The site considered here, on a gammaproteobacterial molybdenum cofactor carrier, posed a problem of mixed chemistry. Its helices, loops and short strand placed hydrophobic groups among polar ones, and a binder had to cover the former without cutting the latter off from hydrogen-bonding partners. All structures and outcomes were computed, with effects on binding predicted from modelled interfaces rather than measured.

Target sequence: MAEDGRIPDKYPLIILAESGYRKRTKQNVRDSDATVIIYFDYIYPKGGTELTLLECIKQSKAYLLIDGNEVSIERAAERIYLFCHQNNITTLNVAGPKGVSLPQAHSYTQHVITQMLNKIMNQDQPQT

Starting nanobody: QVQLQESGGGLVQAGGSLRLSCAASGRGFSSYAMGWYRQAPGKERELVATINRGGSPLYADSVRGRFTIARDNAKNTVYLQMNSLNPEDTAVYYCNADEGIKYGVEGDQYWGQGTQVTVSS

In silico complex, binder last:
């Protein structure tokens, strides 16, 4: 164990989240290695989720689509975890419906990201 | 277009060790994430370990600290060193080559035929 007084507190993943501004969406896609887009049944034309997808395509950035109505929290967390590992992602942008529009969507996304981050933290901790 | 062949399985006593090997034939071994999955009777196939193109490993919680995955791109081979085996590790172990998801669409995946690992008490 390193004796500088720290096991690294930061696992190698930084999460960016949508702010609702179009300029911020383009910037978050640009400033991340990849984007996870969580949607529920549909990605509506001209909505913020579609904007995020179009930005990923325009900028040739890796992305993962998860339908939160079809994929359990546990499976989604595992898919995101594997996606990040396989693509060497250190900064992940997370996009989805605004919480005020779909309160259950916010809870789903929060639980998914929490479980995914826990898997990463367990890999970085020494076993003793 | 990669074909995978596992070897090294067998019967071992609890506390023992085994080393699994997976030889890849065909092209593009270095472009895949390589991994080991296992399936016990009556259970779903689960990830055991994966190693990305850059050689960074990732382990399931149940095996972390006991198993080590490594890849040798010169020999087109991936290994799983399994130490401190217990009966719960009994399963068919499958080698996997995976391009992964990059642009919203799953890339190519390939599977071996599997090798049996049996851990007796």
């Amino acid at each position: 164990m390193a004796e500088d007084g720290r096991i690294p507190d930061k696992y190698p993943l930084i999460i960016l989240a949508e702010s609702g501004y179009r300029k911020r969406t383009k910037q978050n896609v640009r400033d991340s290695d990849a984007t996870v887009i969580i949607y529920f049944d549909y990605i509506y034309p001209k909505g913020g989720t579609e904007l995020t997808l179009l930005e990923c395509i325009k900028q040739s950035k890796a992305y993962l689509l998860i339908d939160g109505n079809e994929v359990s929290i546990e499976r989604a967390a595992e898919r995101i975890y594997l996606f990040c590992h396989q693509n060497n992602i250190t900064t992940l942008n997370v996009a989805g419906p605004k919480g005020v529009s779909l309160p259950q969507a916010h809870s789903y996304t929060q639980h998914v990201i929490t479980q995914m981050l826990n898997k990463i933290m367990n890999q970085d901790q020494p076993q003793t | 277009q990669v074909q995978l062949q596992e070897s090294g399985g067998g019967l071992v006593q609890a506390g023992g060790s085994l080393r699994l090997s997976c030889a890849a034939s065909g092209r593009g071994f270095s472009s895949y994430a390589m991994g080991w999955y296992r399936q016990a009777p009556g259970k779903e196939r689960e990830l055991v370990a994966t190693i990305n193109r850059g050689g960074s490993p990732l382990y399931a919680d149940s095996v972390r600290g006991r198993f080590t995955i490594a890849r040798d791109n010169a020999k087109n081979t991936v290994y799983l060193q399994m130490n401190s085996l217990n009966p719960e590790d009994t399963a068919v172990y499958y080698c996997n080559a995976d391009e992964g998801i990059k642009y919203g669409v799953e890339g190519d995946q390939y599977w071996g035929q599997g090798t049996q690992v049996t851990v007796s008490s």

Residues were numbered sequentially along each chain, not by an antibody convention. Every mutation was made in the binder, and each variant was built on and compared with the working design, the best so far. The starting nanobody had no reliably modelled binding position.

R53S/Y59T, both in CDR2, ranked better and became the working design. A defined complex emerged, in which binder Ser53 grazed target Asn88 and binder Thr59 made a backbone hydrogen bond to target Gln123. Smaller side chains may have let CDR2 approach the surface, although neither mutation could be credited alone.

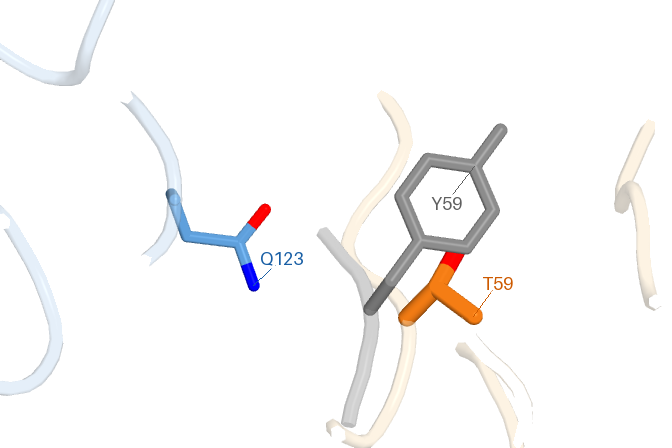
Y59T beside target Gln123, with the old side chain in gray, the new one in orange and target residues in blue. Each close-up shows one of several predicted models, with close polar atoms joined by dashes; some don't hold up in repeat predictions, and the text doesn't count them.

L58T/V105I ranked far worse, and the binder could no longer be placed with confidence. Its Leu58, in CDR2, had packed against Tyr81 and His85 on a target helix, while its Val105, in CDR3, had only brushed target Leu64 and Leu65. The shorter, more polar threonine probably covered the two rings poorly, though the added bulk at 105 may also have mattered.

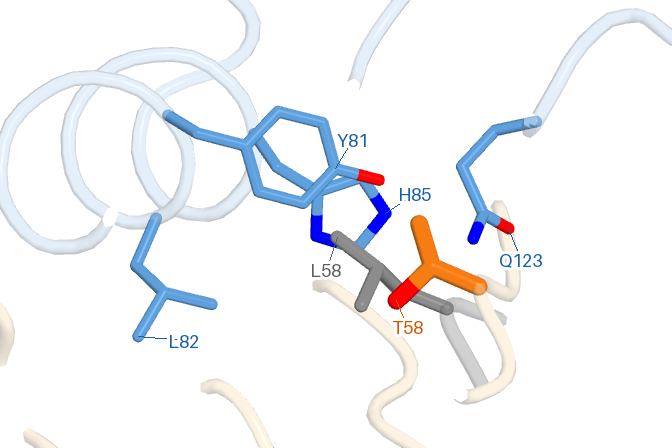
L58T with target Tyr81, Leu82, His85 and Gln123.

A33L/Y103F ranked better and was carried forward. In CDR1, Ala33 had reached only target Gln86, whereas leucine also lay against Leu82 and His85 of the same helix. In CDR3, Phe103 kept the tyrosine's packing on target Lys61, Ala62 and Tyr63, so the hydroxyl appeared dispensable.

The binder also shifted: its Ser31 and Thr50 gained hydrogen bonds to target Gln86 and His85, respectively, and its Leu47 met target Tyr81. Binder Asp98 lost a hydrogen bond to target Gln86, and binder Ile101 left target Leu64. Fuller coverage of the helix was a plausible source of the gain.

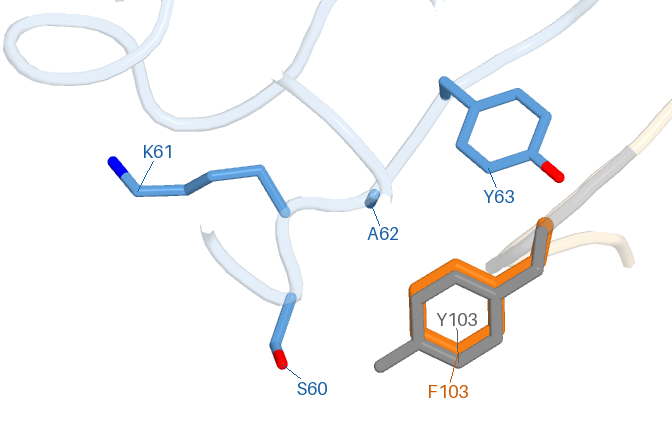
Y103F with target Ser60, Lys61, Ala62 and Tyr63.

I51V/S56W, in CDR2, ranked worse. Binder Val51 lost the isoleucine's faint contact with target His85. Binder Ser56 had made a backbone hydrogen bond to that histidine, but tryptophan instead packed on target Lys10, Tyr11, Pro12 and Pro126. The binder moved, gaining contacts with target Asn88, Asp124 and Gln125 while its Ser31, Leu33 and Leu47 lost theirs with target Gln86, Leu82 and Tyr81, respectively. The new surface apparently did not make up for a looser hold on the helix.

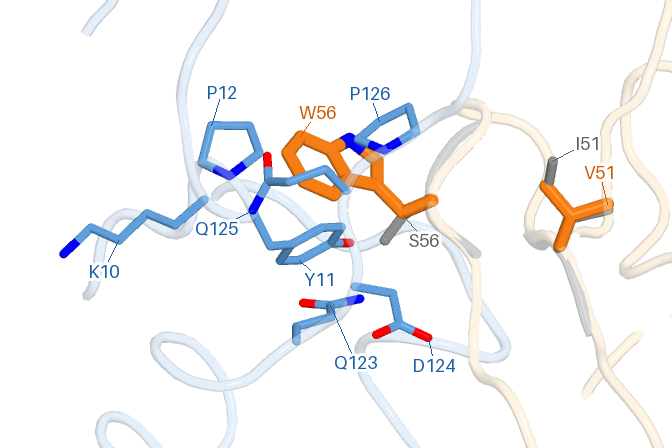
S56W and I51V near target Lys10, Tyr11, Pro12 and Gln123 to Pro126, with the old binder laid onto the new pose.

With S53T/I101L, the design ranked far worse and had no dependable docking position. Binder Ser53 had scarcely met target Gln86, but binder Ile101, in CDR3, had packed on target Phe83 and made a backbone hydrogen bond to target Asn87. Leucine branches farther from the backbone than isoleucine and may have fitted that spot badly, although an effect of the threonine could not be excluded.

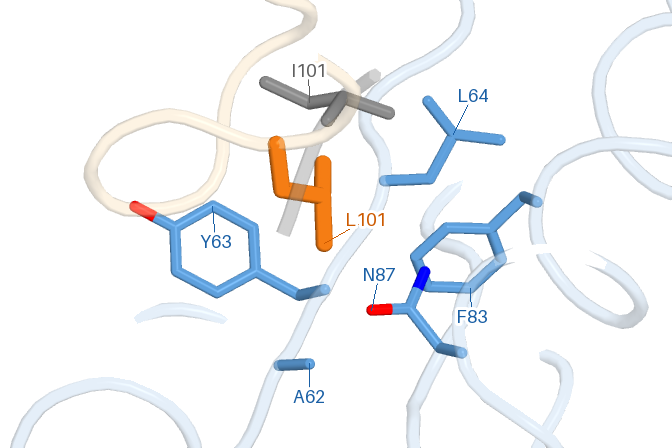
I101L with target Ala62, Tyr63, Leu64, Phe83 and Asn87.

L33R/T50A also ranked far worse, leaving the complex undefined. Arginine brought a long, charged side chain to where binder Leu33 had covered target Leu82, His85 and Gln86. Alanine removed the hydroxyl of binder Thr50, which had hydrogen-bonded to target His85. Either change could have undermined the fit to the helix.

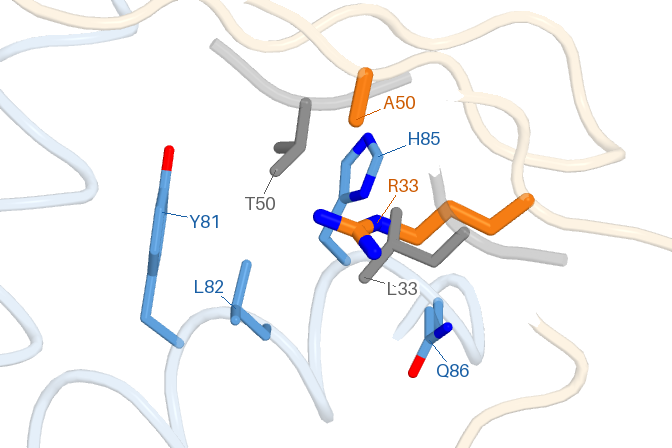
L33R and T50A with target Tyr81, Leu82, His85 and Gln86.

N52I/S53G ranked far worse and gave no credible pose. Binder Asn52, in CDR2, had packed on target His85 and hydrogen-bonded both to its backbone and to target Asn88. An isoleucine side chain could not supply those bonds. Binder Ser53 had little contact to lose, but glycine may have made the loop more flexible.

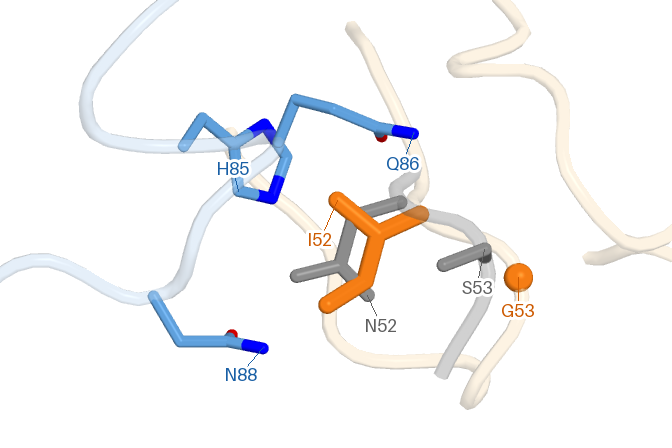
N52I and S53G near target His85, Gln86 and Asn88, with the variant laid onto the earlier design's pose.

For L33Q/I101Y, the ranking was far worse and the binder's placement uncertain. Glutamine put a polar amide where binder Leu33 had covered target Leu82 and its neighbors, and tyrosine put a large ring where binder Ile101 had met target Phe83. Both positions may have needed aliphatic side chains, but their effects were not separated.

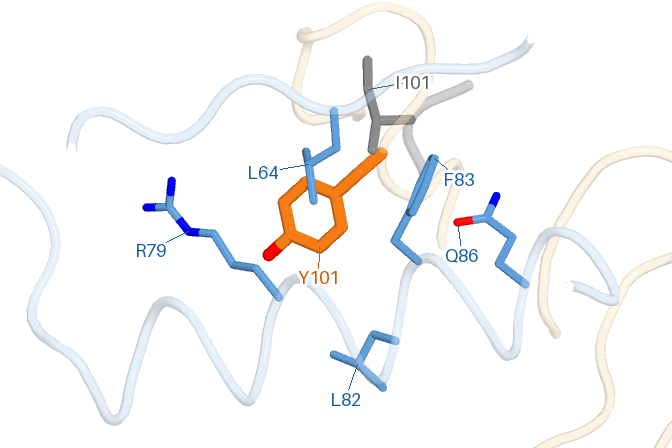
I101Y with target Leu64, Arg79, Leu82, Phe83 and Gln86.

L58I/E99S ranked far worse. Contacts at the mutated positions did not explain this: binder Ile58 still packed on target Tyr81, His85 and Gln123, and Ser99 in CDR3 skimmed target Gln86 as glutamate had. Elsewhere, binder Asn52 gained a hydrogen bond to target His85, and binder Ile101 reached target Leu64. However, binder Leu47 left target Tyr81, binder Gly104 lost its backbone bond with target Leu65, and binder Glu106 lost its salt bridge with target Arg79. The cost may therefore have been indirect.

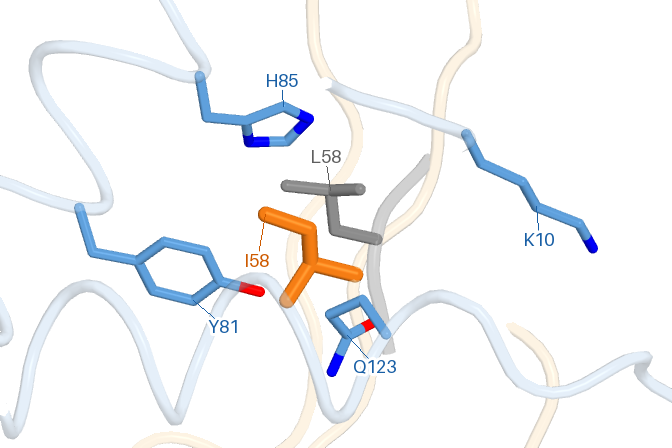
L58I with target Lys10, Tyr81, His85 and Gln123.

S53R/F103Q ranked far worse, with no trustworthy arrangement of the two chains. It restored the starting arginine at binder position 53 and removed the ring that had rested on target Lys61, Ala62 and Tyr63. Since both tyrosine and phenylalanine had made that contact, a flexible, polar glutamine was probably a poor substitute, though the bulky arginine may have contributed.

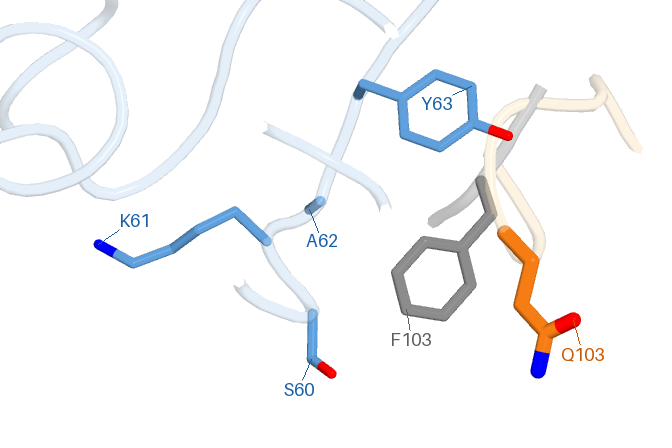
F103Q near target Ser60, Lys61, Ala62 and Tyr63, with the variant laid onto the earlier design's pose.

I101V/E106H, both in CDR3, ranked better and became the working design. Binder Val101, smaller than isoleucine but likewise beta-branched, kept the packing on target Phe83 and the backbone bond to target Asn87. Binder His106 gave up the glutamate's salt bridge with target Arg79, yet still packed on that arginine and also reached target Leu82. Framework Arg64 of the binder gained contact with target Gln123. The salt bridge was thus dispensable here, perhaps because the ring covered more of the helix.

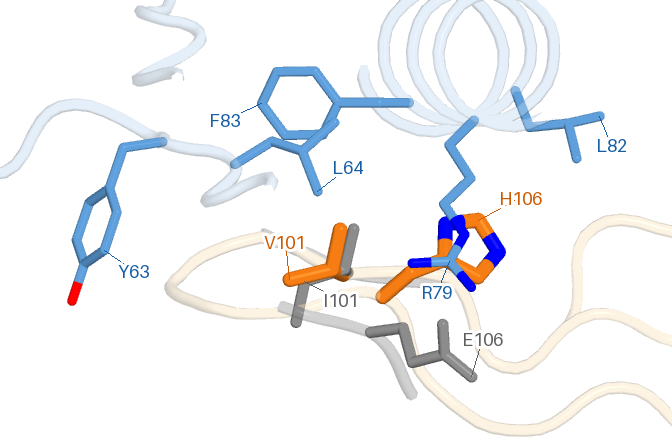
I101V and E106H with target Tyr63, Leu64, Arg79, Leu82 and Phe83.

N52Y/K102V ranked far worse, and no convincing complex formed. Tyrosine replaced the small amide through which binder Asn52 had engaged target His85 and Asn88, and may have been too large for the space. Binder Lys102, in CDR3, had packed on target Ala62 and paired backbone to backbone with target Tyr63. Valine could in principle have kept that pairing, which made position 52 the likelier cause.

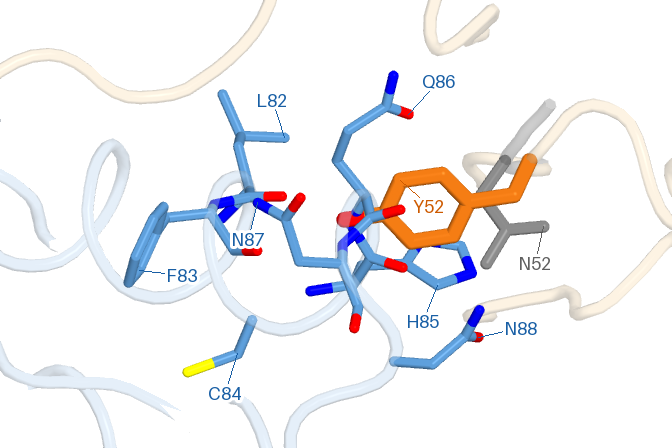
N52Y near target Leu82 to Asn88, with the variant laid onto the earlier design's pose.

L33A/V101I, which reversed two earlier mutations, ranked far worse. Binder Ile101 made the same contacts as valine, whereas binder Ala33 kept only its packing on target Gln86, losing the backbone bond to it and the contacts with target Leu82 and His85. The pose shifted, and binder Leu47, Thr50 and Phe103 parted from target Tyr81, His85 and Lys61, respectively. New hydrogen bonds from binder Arg64 and Asp98 to target Gln125 and Gln86 did not compensate. The pattern suggested that Leu33 helped seat the binder.

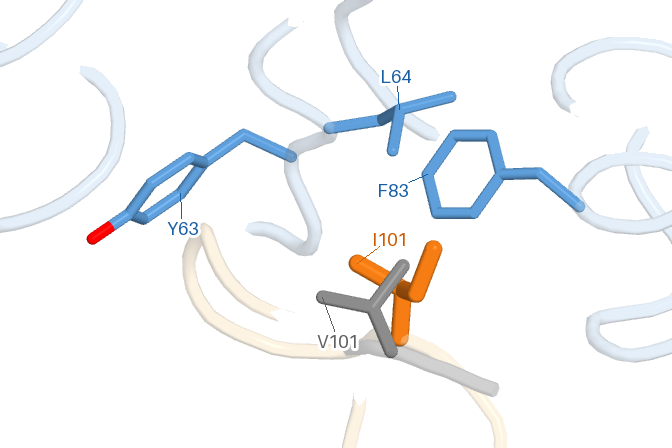
V101I with target Tyr63, Leu64 and Phe83.

N52H/T59Q ranked worse. Binder His52 packed on target His85 and Gln86 and kept the hydrogen bond to target Asn88, but not the one to the His85 backbone. Binder Gln59 lost its backbone bond to target Gln123 and only grazed that residue and Gln127. Binder Val101 gained a backbone bond to target Gln86, while binder Leu33 stopped packing on target His85 and Gln86. Histidine seemed to be only a partial stand-in for asparagine, and may have crowded the leucine.

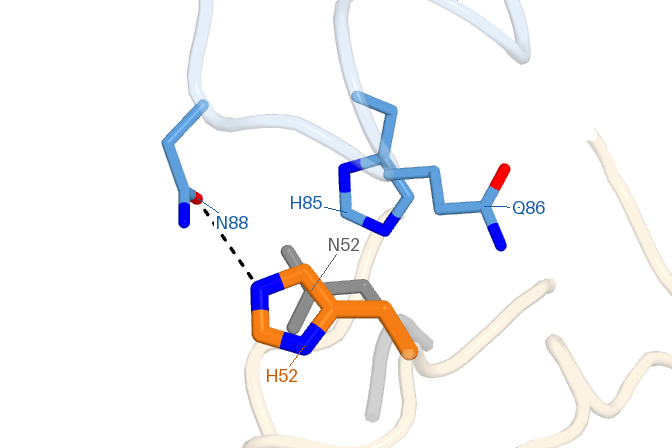
N52H with target His85, Gln86 and Asn88.

With D98E/G104S, both in CDR3, the design ranked far worse and lost its defined placement. Binder Asp98 had been in only marginal contact with target Leu82, but binder Gly104 had made backbone hydrogen bonds with Tyr63 and Leu65 of the target strand. Even a small side chain may have obstructed this close approach or disfavored a conformation open to glycine.

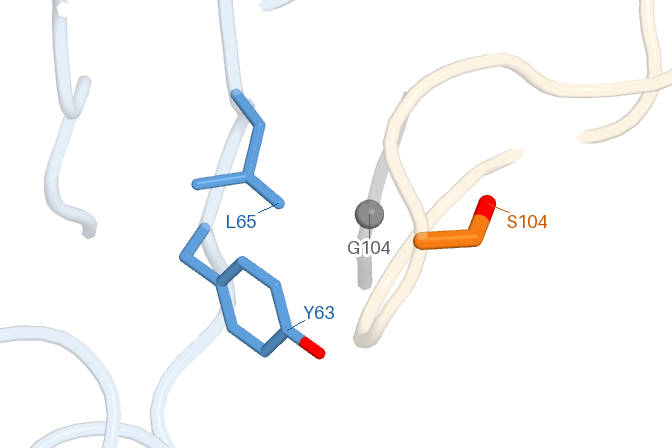
G104S with target Tyr63 and Leu65.

F103M/G104R ranked far worse and likewise yielded no reliable complex. Methionine kept binder position 103 hydrophobic but lacked the flat ring that had lain on target Lys61 to Tyr63. Arginine added a large side chain where the binder's backbone had met the target strand. The result again fitted a need for glycine, although neither substitution at 104 was tested alone.

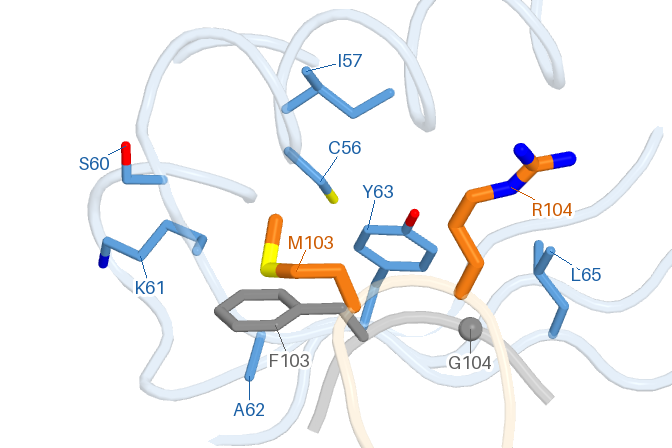
F103M and G104R with target Cys56, Ile57, Ser60 to Tyr63 and Leu65.

Y32V/L58D ranked far worse, with the binder's position unresolved. Its Tyr32, in CDR1, had made only slight contact with target Gln86, whereas its Leu58 had packed among target Tyr11, Tyr81 and His85. Burying a carboxylate among those rings would probably have been costly, and losing the tyrosine may also have reshaped CDR1.

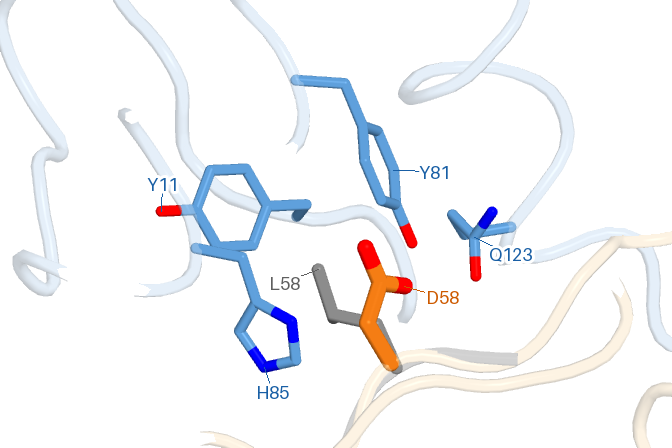
L58D near target Tyr11, Tyr81, His85 and Gln123, with the variant laid onto the earlier design's pose.

The best design overall carried A33L/R53S/Y59T/I101V/Y103F/E106H. It ranked far better than the start, and its interface was predicted with moderate confidence.

Final sequence: QVQLQESGGGLVQAGGSLRLSCAASGRGFSSYLMGWYRQAPGKERELVATINSGGSPLTADSVRGRFTIARDNAKNTVYLQMNSLNPEDTAVYYCNADEGVKFGVHGDQYWGQGTQVTVSS

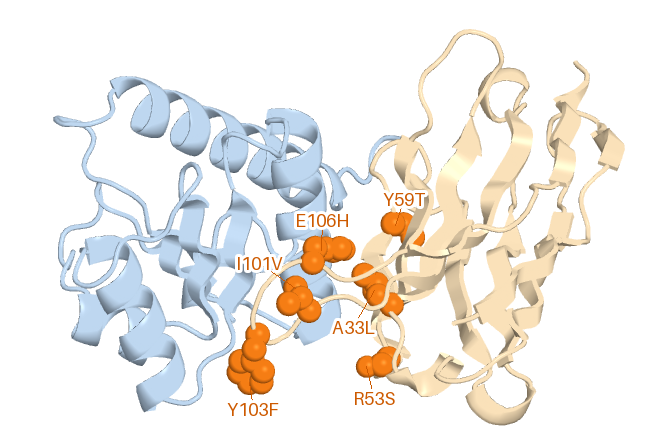
The whole final complex, with the target in pale blue, the binder in pale orange and side chains that differ from the start as orange spheres.

Taken together, the predictions favored a binder that covered the target helix from Arg79 to Asn87 while pairing with the nearby strand. On the helix, they favored leucine at binder positions 33, 47 and 58 against target Tyr81, Leu82 and His85, a small beta-branched residue at 101 against target Phe83, and histidine at 106 over target Arg79 and Leu82. Compact polar residues, binder Thr50, Asn52 and Ser56, supplied hydrogen bonds around target His85 and Asn88. At the strand, the favored arrangement was an aromatic ring at binder 103, with the backbones of binder Lys102 and Gly104 bonded to target Tyr63 and Leu65. Binder Thr59, Asp61 and Arg64 added contacts with target Asn122 to Asp124, including a salt bridge from the arginine to Asp124.

The predictions disfavored polar or charged residues at binder 33 and 58, alanine at 33, isoleucine at 58, larger or hydrophobic replacements at 52 and 56, any tested departure from serine at 53, leucine or tyrosine at 101, loss of the ring at 103, and a side chain at 104. Because mutations came in pairs, each of these preferences remained an inference.